Researcher: What is the target?

Modeller: The protein component of ribonuclease P, the enzyme that trims precursor tRNAs, from the Bacteroidota/Chlorobiota group. The site is an exposed strand, a neighbouring loop and a helix, with many basic residues.

Researcher: The target sequence is: MAALQEQALSGGGPRGTNRLPRAFRLRRQRLIRPLFDRSRTDVGTIAKGCVRLLYRIVPRCEVGVNVPVQVGFSAGRQARRAVVRNRIRRLLRETYRLHQHPLVALFRNRSDTLTLMILYRADPAAARECIRRDLPRALQRLTEQLKNTLLEG

The starting minibinder, 88 residues long, is: DELISQIIYLMKDFFVSRGFDFSYHRKDGKNILTIEDSKGKVVLEISFKNLTEEQLERLLELIKKFKEDDGVSFEEIKEAFEKIFPEQ

The two are predicted to dock like this:
């Protein structure tokens, strides 16, 4: 459990509709740590195939930047080498970037931010195929869940 | 809270190990668990605020029983869990 938290950081890029700017990256441990706290009930979870999403809705004043979503990426505990972990994080980030827009739109005009951690939970050798298959479906499920209900913590 | 978190973990582990997708969130003080098949169809949804000691004991027994018996149909599993939890 604890080892998964350390892999979620980094990123930054130029501005653009399909880019993931630095302000949209979940990097502060104060915001990451609660997502992995099993004693909390204000953390939503989706497990879809090889991908797991952990999320929590946080007032924007507590996030410290005015953005709709902050997202982090974790390669999982099975990837023992840094090169492999970095590749998995890139695959997660690239796939998220292409499928982010419904989720971002949902929070654009709200006073809170979706804090989201995306984890890969399978054999590193299968990552490309599994992430491309499962992450878009997980994000669609998350969007549907959030549209229909708001979490109350 | 830790008891509820343990139950959610056990149910996630059980259904995910059997090839289902799982989601969890809270709404209006209720814990809501959604189980989907591989095609994304919701096949079971469970909602509860708290569990009695009796419900917890039944749930733990049920999970143990079904983990030991690979031949149990999903419909039997679904019916058993629905009997423990009140209608959503």
């Amino acid at each position: 459990m604890a080892a998964l938290q350390e892999q979620a950081l980094s990123g930054g890029g130029p501005r653009g509709t399909n880019r993931l700017p630095r302000a949209f990256r979940l990097r502060r441990q104060r915001l990451i740590r609660p997502l992995f706290d099993r004693s909390r009930t204000d953390v939503g979870t989706i497990a879809k195939g090889c991908v797991r999403l952990l999320y929590r809705i946080v007032p924007r004043c507590e996030v410290g930047v005015n953005v709709p979503v902050q997202v982090g990426f974790s390669a999982g505990r099975q990837a023992r080498r840094a090169v492999v972990r970095n590749r998995i994080r890139r695959l997660l980030r690239e796939t998220y970037r292409l499928h982010q827009h419904p989720l971002v739109a949902l929070f654009r005009n709200r006073s809170d931010t979706l804090t989201l951690m995306i984890l890969y939970r399978a054999d590193p050798a299968a990552a490309r195929e599994c992430i491309r298959r499962d992450l878009p479906r997980a994000l669609q499920r998350l969007t549907e869940q959030l549209k229909n209900t708001l979490l109350e913590g | 809270d830790e008891l509820i978190s343990q139950i959610i973990y056990l149910m996630k582990d059980f259904f995910v190990s059997r090839g289902f997708d799982f989601s969890y969130h809270r709404k209006d003080g209720k814990n809501i668990l959604t189980i989907e098949d591989s095609k994304g169809k919701v096949v079971l949804e469970i909602s509860f605020k708290n569990l009695t000691e009796e419900q917890l004991e039944r749930l733990l027994e049920l999970i143990k029983k079904f983990k030991e018996d690979d031949g149990v149909s999903f419909e039997e599993i679904k019916e058993a869990f629905e009997k423990i939890f009140p209608e959503q």

Modeller: All structures and binding effects here come from computation rather than experiment.

Researcher: The first round is binder D21→Y. The aspartate packs against target K48, forms a salt bridge with it and hydrogen-bonds to the G49 backbone. What happens?

Modeller: The modelled interaction gets much weaker, with no reliable placement of the binder. A bulky, neutral ring probably cannot reproduce the carboxylate's contacts.

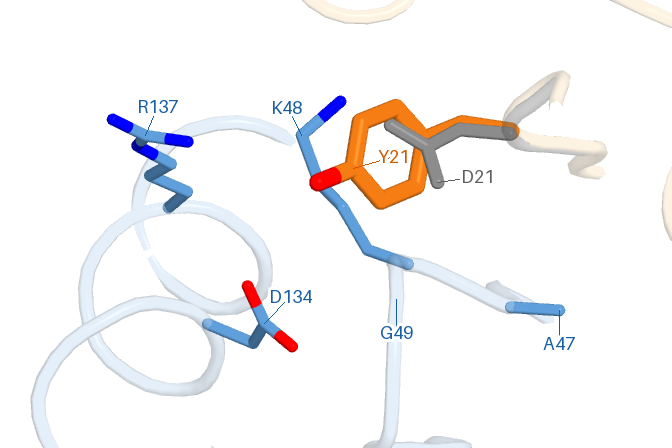
D21→Y overlaid on the earlier pose near target K48, G49 and R137, with the old side chain gray, the new one orange and target residues blue. Dashes in these pictures mark polar contacts in a single prediction; the text goes by what most predictions agree on, which may be fewer bonds.

Researcher: What about binder G40→D, where glycine only grazes target K48?

Modeller: It is superior by the score and becomes the best design so far. D40 forms salt bridges with target K48 and R137, which apparently outweigh the loss of binder E36's bridge to target R141.

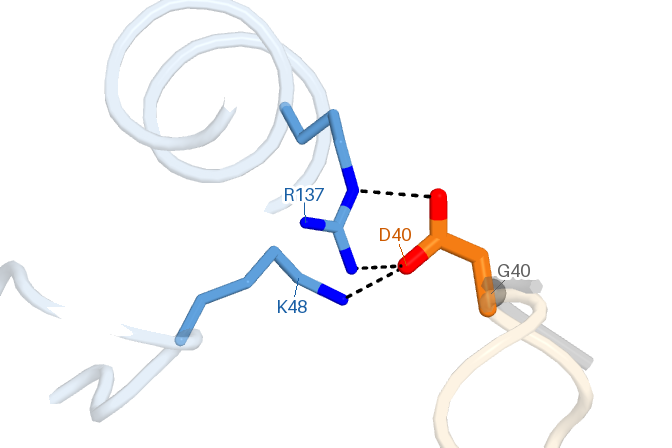
G40→D beside target K48 and R137.

Researcher: Binder D28 sits near the like charge of target E152. How does D28→K fare?

Modeller: The score is essentially level, so D28 stays. Lysine hardly reaches E152, suggesting that charge matters little at this spot.

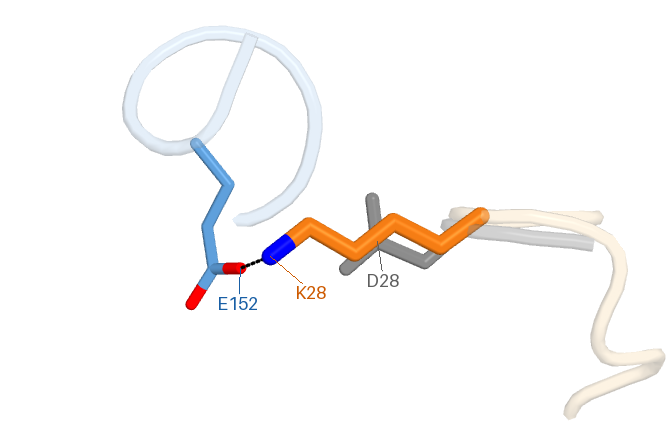
D28→K near target E152.

Researcher: And binder Y24→T? Tyrosine hydrogen-bonds to the backbone of target T41, while its own backbone bonds to T45 and Q145.

Modeller: That is far inferior by the score, and no dependable pose emerges. The large ring may help seat the binder's strand.

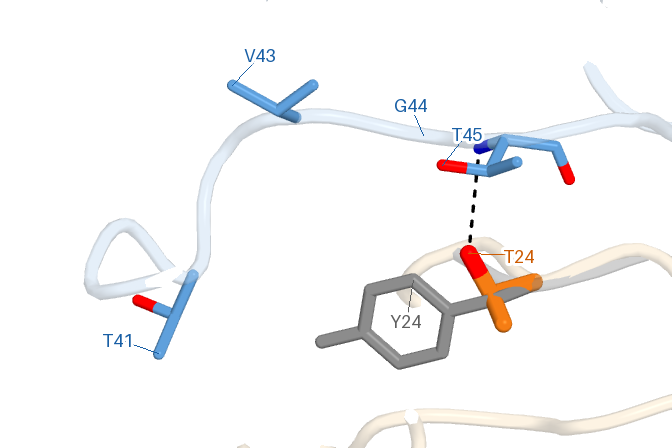
Y24→T near target T41, V43, G44 and T45.

Researcher: Does binder D28→Q, removing the charge near target E152, change anything?

Modeller: The modelled interaction stays about the same, and D28 remains. Glutamine makes no lasting contact, and any repulsion it relieves seems minor.

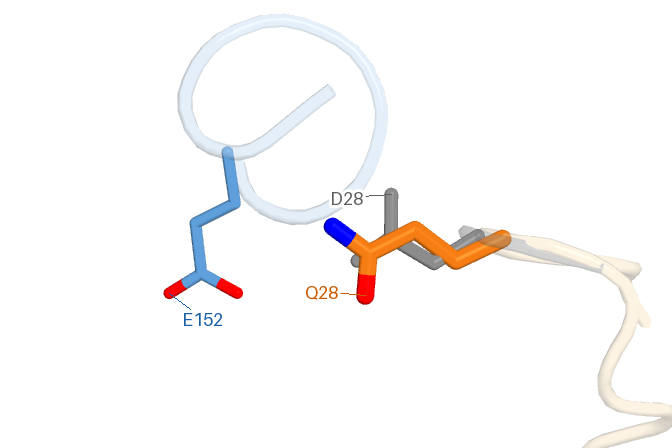
D28→Q near target E152.

Researcher: Binder R26 rests against target T41. What does R26→K do?

Modeller: It leaves the score much as it was, so arginine is retained. Lysine hydrogen-bonds to T41, apparently an even trade.

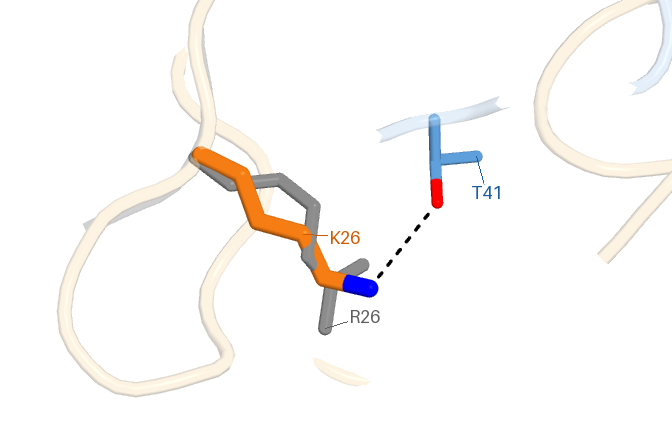
R26→K beside target T41.

Researcher: Next is binder D13→E + K27→V. D13 has no stable target contact, while K27 lies against target E152 and hydrogen-bonds to the N148 backbone.

Modeller: The modelled interaction gets stronger, making this the best design so far. V27 packs against target T149, and binder H25 gains a hydrogen bond to it, though binder S5 and K12 lose contacts. E13 still has no steady partner. Valine suits a strand and may fit the target helix better, but neither replacement can be credited alone.

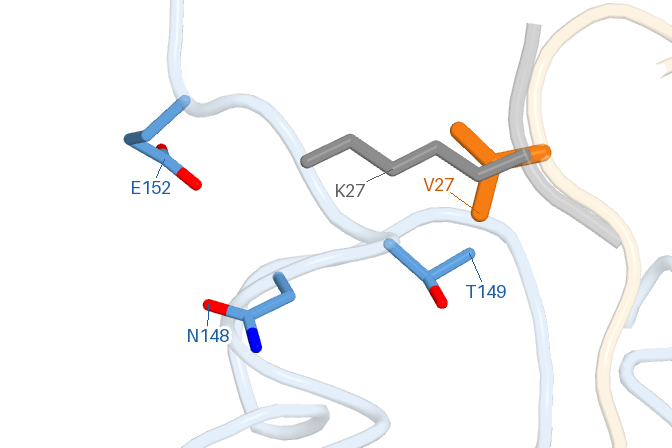
K27→V near target N148, T149 and E152.

Researcher: Binder V16 just brushes target A47 and R52. What comes of V16→W?

Modeller: There is no real change by the score, and valine stays. Tryptophan packs against target A47 and G49, but binder T34 loses its contacts with target R141. Gains and losses may cancel.

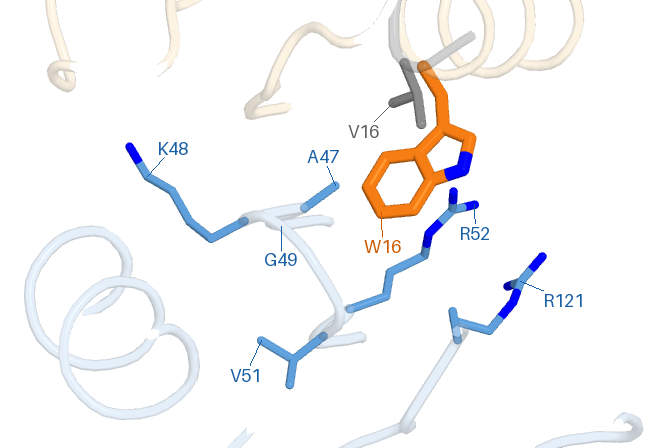
V16→W near target A47, G49 and R52.

Researcher: How does binder Y24→T do in the present design, where tyrosine's backbone bonds to target T45 and Q145?

Modeller: Again the modelled interaction is much weaker. This time there is a pose, with threonine keeping the backbone pairing and adding hydrogen bonds to target T45 and Y55. The Q145 bond goes, as do binder S5's contacts with the target loop. Extra hydrogen bonds apparently cannot substitute for the ring.

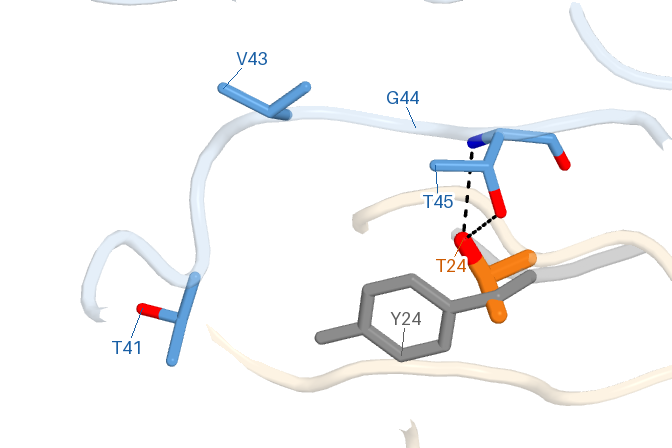
Y24→T beside target T41, V43, G44 and T45.

Researcher: Now take binder Y24→D + E36→D. Y24 has those same backbone bonds, and E36 forms a salt bridge with target K48.

Modeller: The pair is inferior by the score and is dropped. D36 bridges target K48 and R141, and D24 still pairs with T45, but the Q145 bond and binder S5's loop contacts disappear. Losing tyrosine is a plausible cause, although this round cannot separate the replacements.

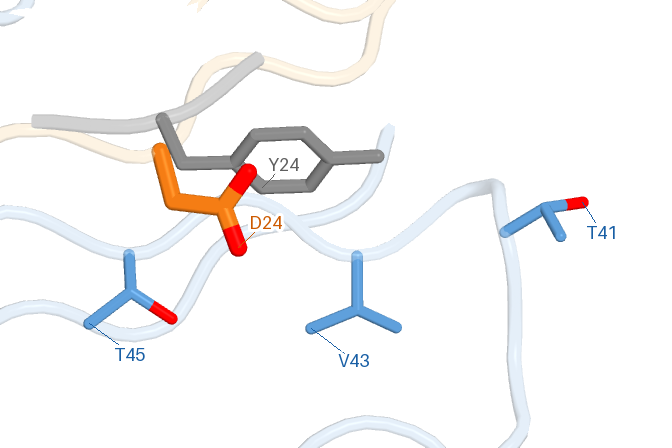
Y24→D near target T41, V43 and T45.

Researcher: What about binder E13→Q + D21→N? E13 has no regular partner, while D21 bridges target K48 and R137 and bonds to the G49 backbone.

Modeller: The modelled interaction weakens sharply, leaving no trustworthy pose. Asparagine has aspartate's size without its charge, so lost salt bridges are a likely reason, but neutralising E13 may contribute too.

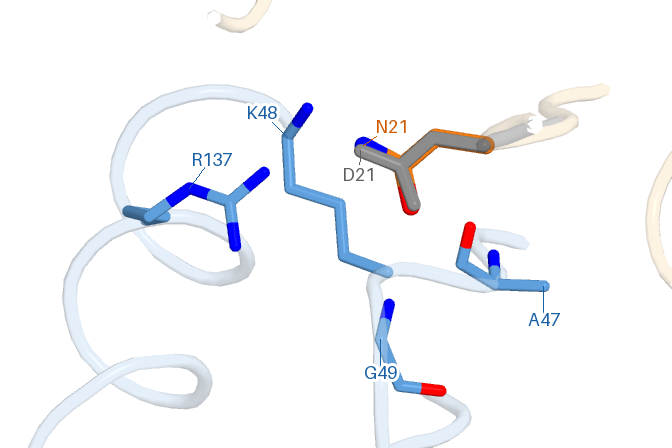
D21→N overlaid on the earlier pose near target K48, G49 and R137.

Researcher: And binder D21→E, starting from those same contacts with target K48, R137 and G49?

Modeller: By the score, it is far inferior. Glutamate keeps both salt bridges but loses the hydrogen bond to G49. Taken together, the variants suggest that this position needs aspartate's short reach as well as its charge.

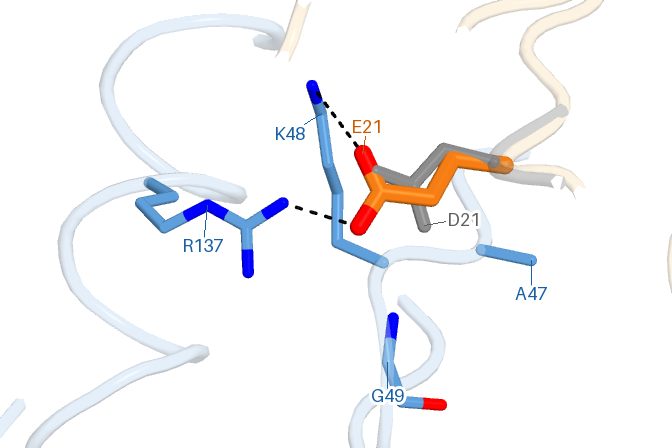
D21→E near target K48, G49 and R137.

Researcher: Binder V27 packs against target T149, and binder D40 bridges target K48 and R137. How does V27→T + D40→E turn out?

Modeller: The modelled interaction gets weaker, so neither is kept. E40 retains both bridges, but binder D21 loses its own to R137. T27 scarcely meets T149, and binder H25's bond there vanishes. Either the longer acid or the more polar residue at 27 could be responsible.

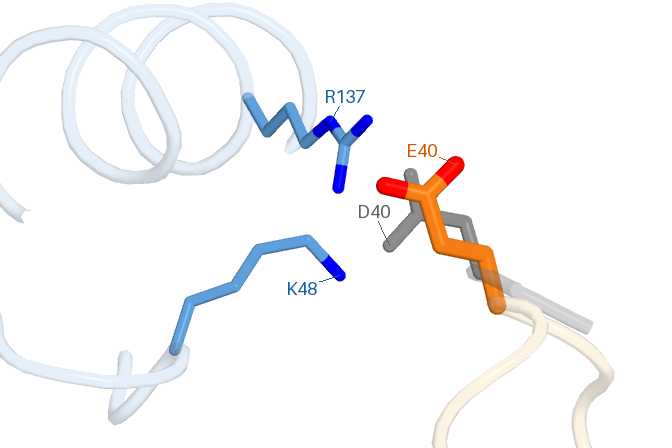
D40→E beside target K48 and R137.

Researcher: Binder K12 lies close to target R52, another positive charge. What is the result of K12→L?

Modeller: It is superior by the score, and becomes the best design so far. L12 and binder Y9 now pack against target T45, while binder E13 forms salt bridges with target R38 and R52. Removing the repulsion and adding a nonpolar surface probably lets the binder's first helix settle against the target.

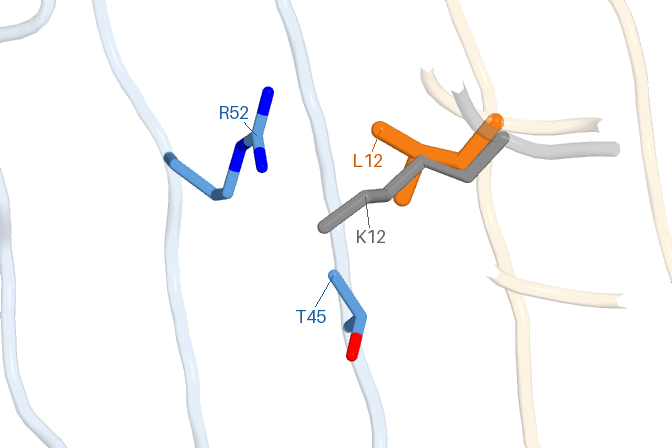
K12→L near target T45 and R52.

Researcher: What does binder D28→K do in this design, where D28 is still near target E152?

Modeller: Here the modelled interaction gets weaker, and D28 stays. Lysine packs against target T149 and L150 instead of pairing with E152. Meanwhile binder Y9 loses its packing on target T45, and binder E13 its bridge to target R38. The binder may shift at the expense of its helix, though the contacts do not show why this replacement was neutral earlier.

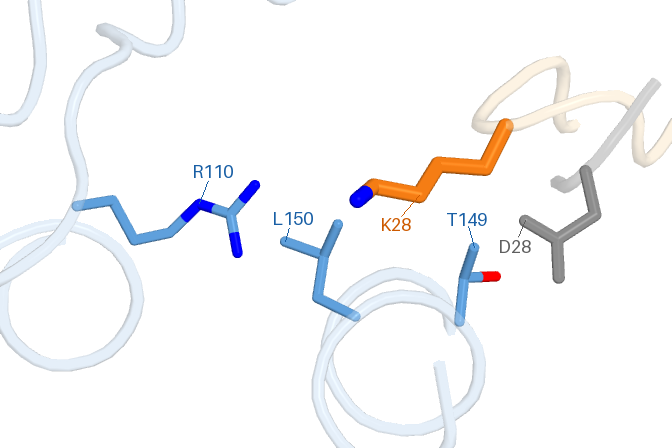
D28→K near target R110, T149 and L150, with the old binder overlaid on the new pose.

Researcher: Which design is best overall?

Modeller: The one carrying K12→L + D13→E + K27→V + G40→D. It is far superior to the start by the score, and its interface is predicted with confidence. Its sequence is: DELISQIIYLMLEFFVSRGFDFSYHRVDGKNILTIEDSKDKVVLEISFKNLTEEQLERLLELIKKFKEDDGVSFEEIKEAFEKIFPEQ

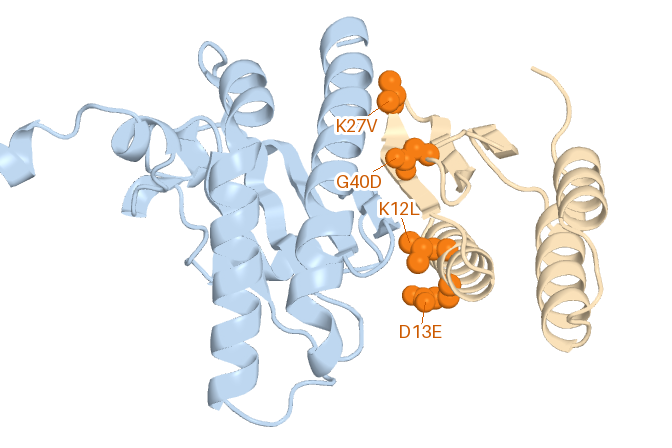
The whole final complex, with the target pale blue, the binder pale orange and side chains that differ from the start as orange spheres.

Researcher: So what does this target want from a binder?

Modeller: The predictions favor a strand that pairs backbone to backbone with target A47 and T45, here through binder F22 and Y24, with the tyrosine ring retained. They favor acids around target K48 and R137: aspartate specifically at binder 21, supported by D40 and E36.

On the binder's helix, they favor nonpolar L12 and aromatic Y9 against target T45, with acidic E13 reaching target R38 and R52. Along the target helix, binder S23, T34 and H25 supply hydrogen bonds, with valine alongside at 27.

The predictions argue against a positive residue at binder 12 beside target R52, a small polar one at 24, and a longer or uncharged one at 21. The changes tried at 16, 26 and 28 bring no predicted gain, even when they add contacts.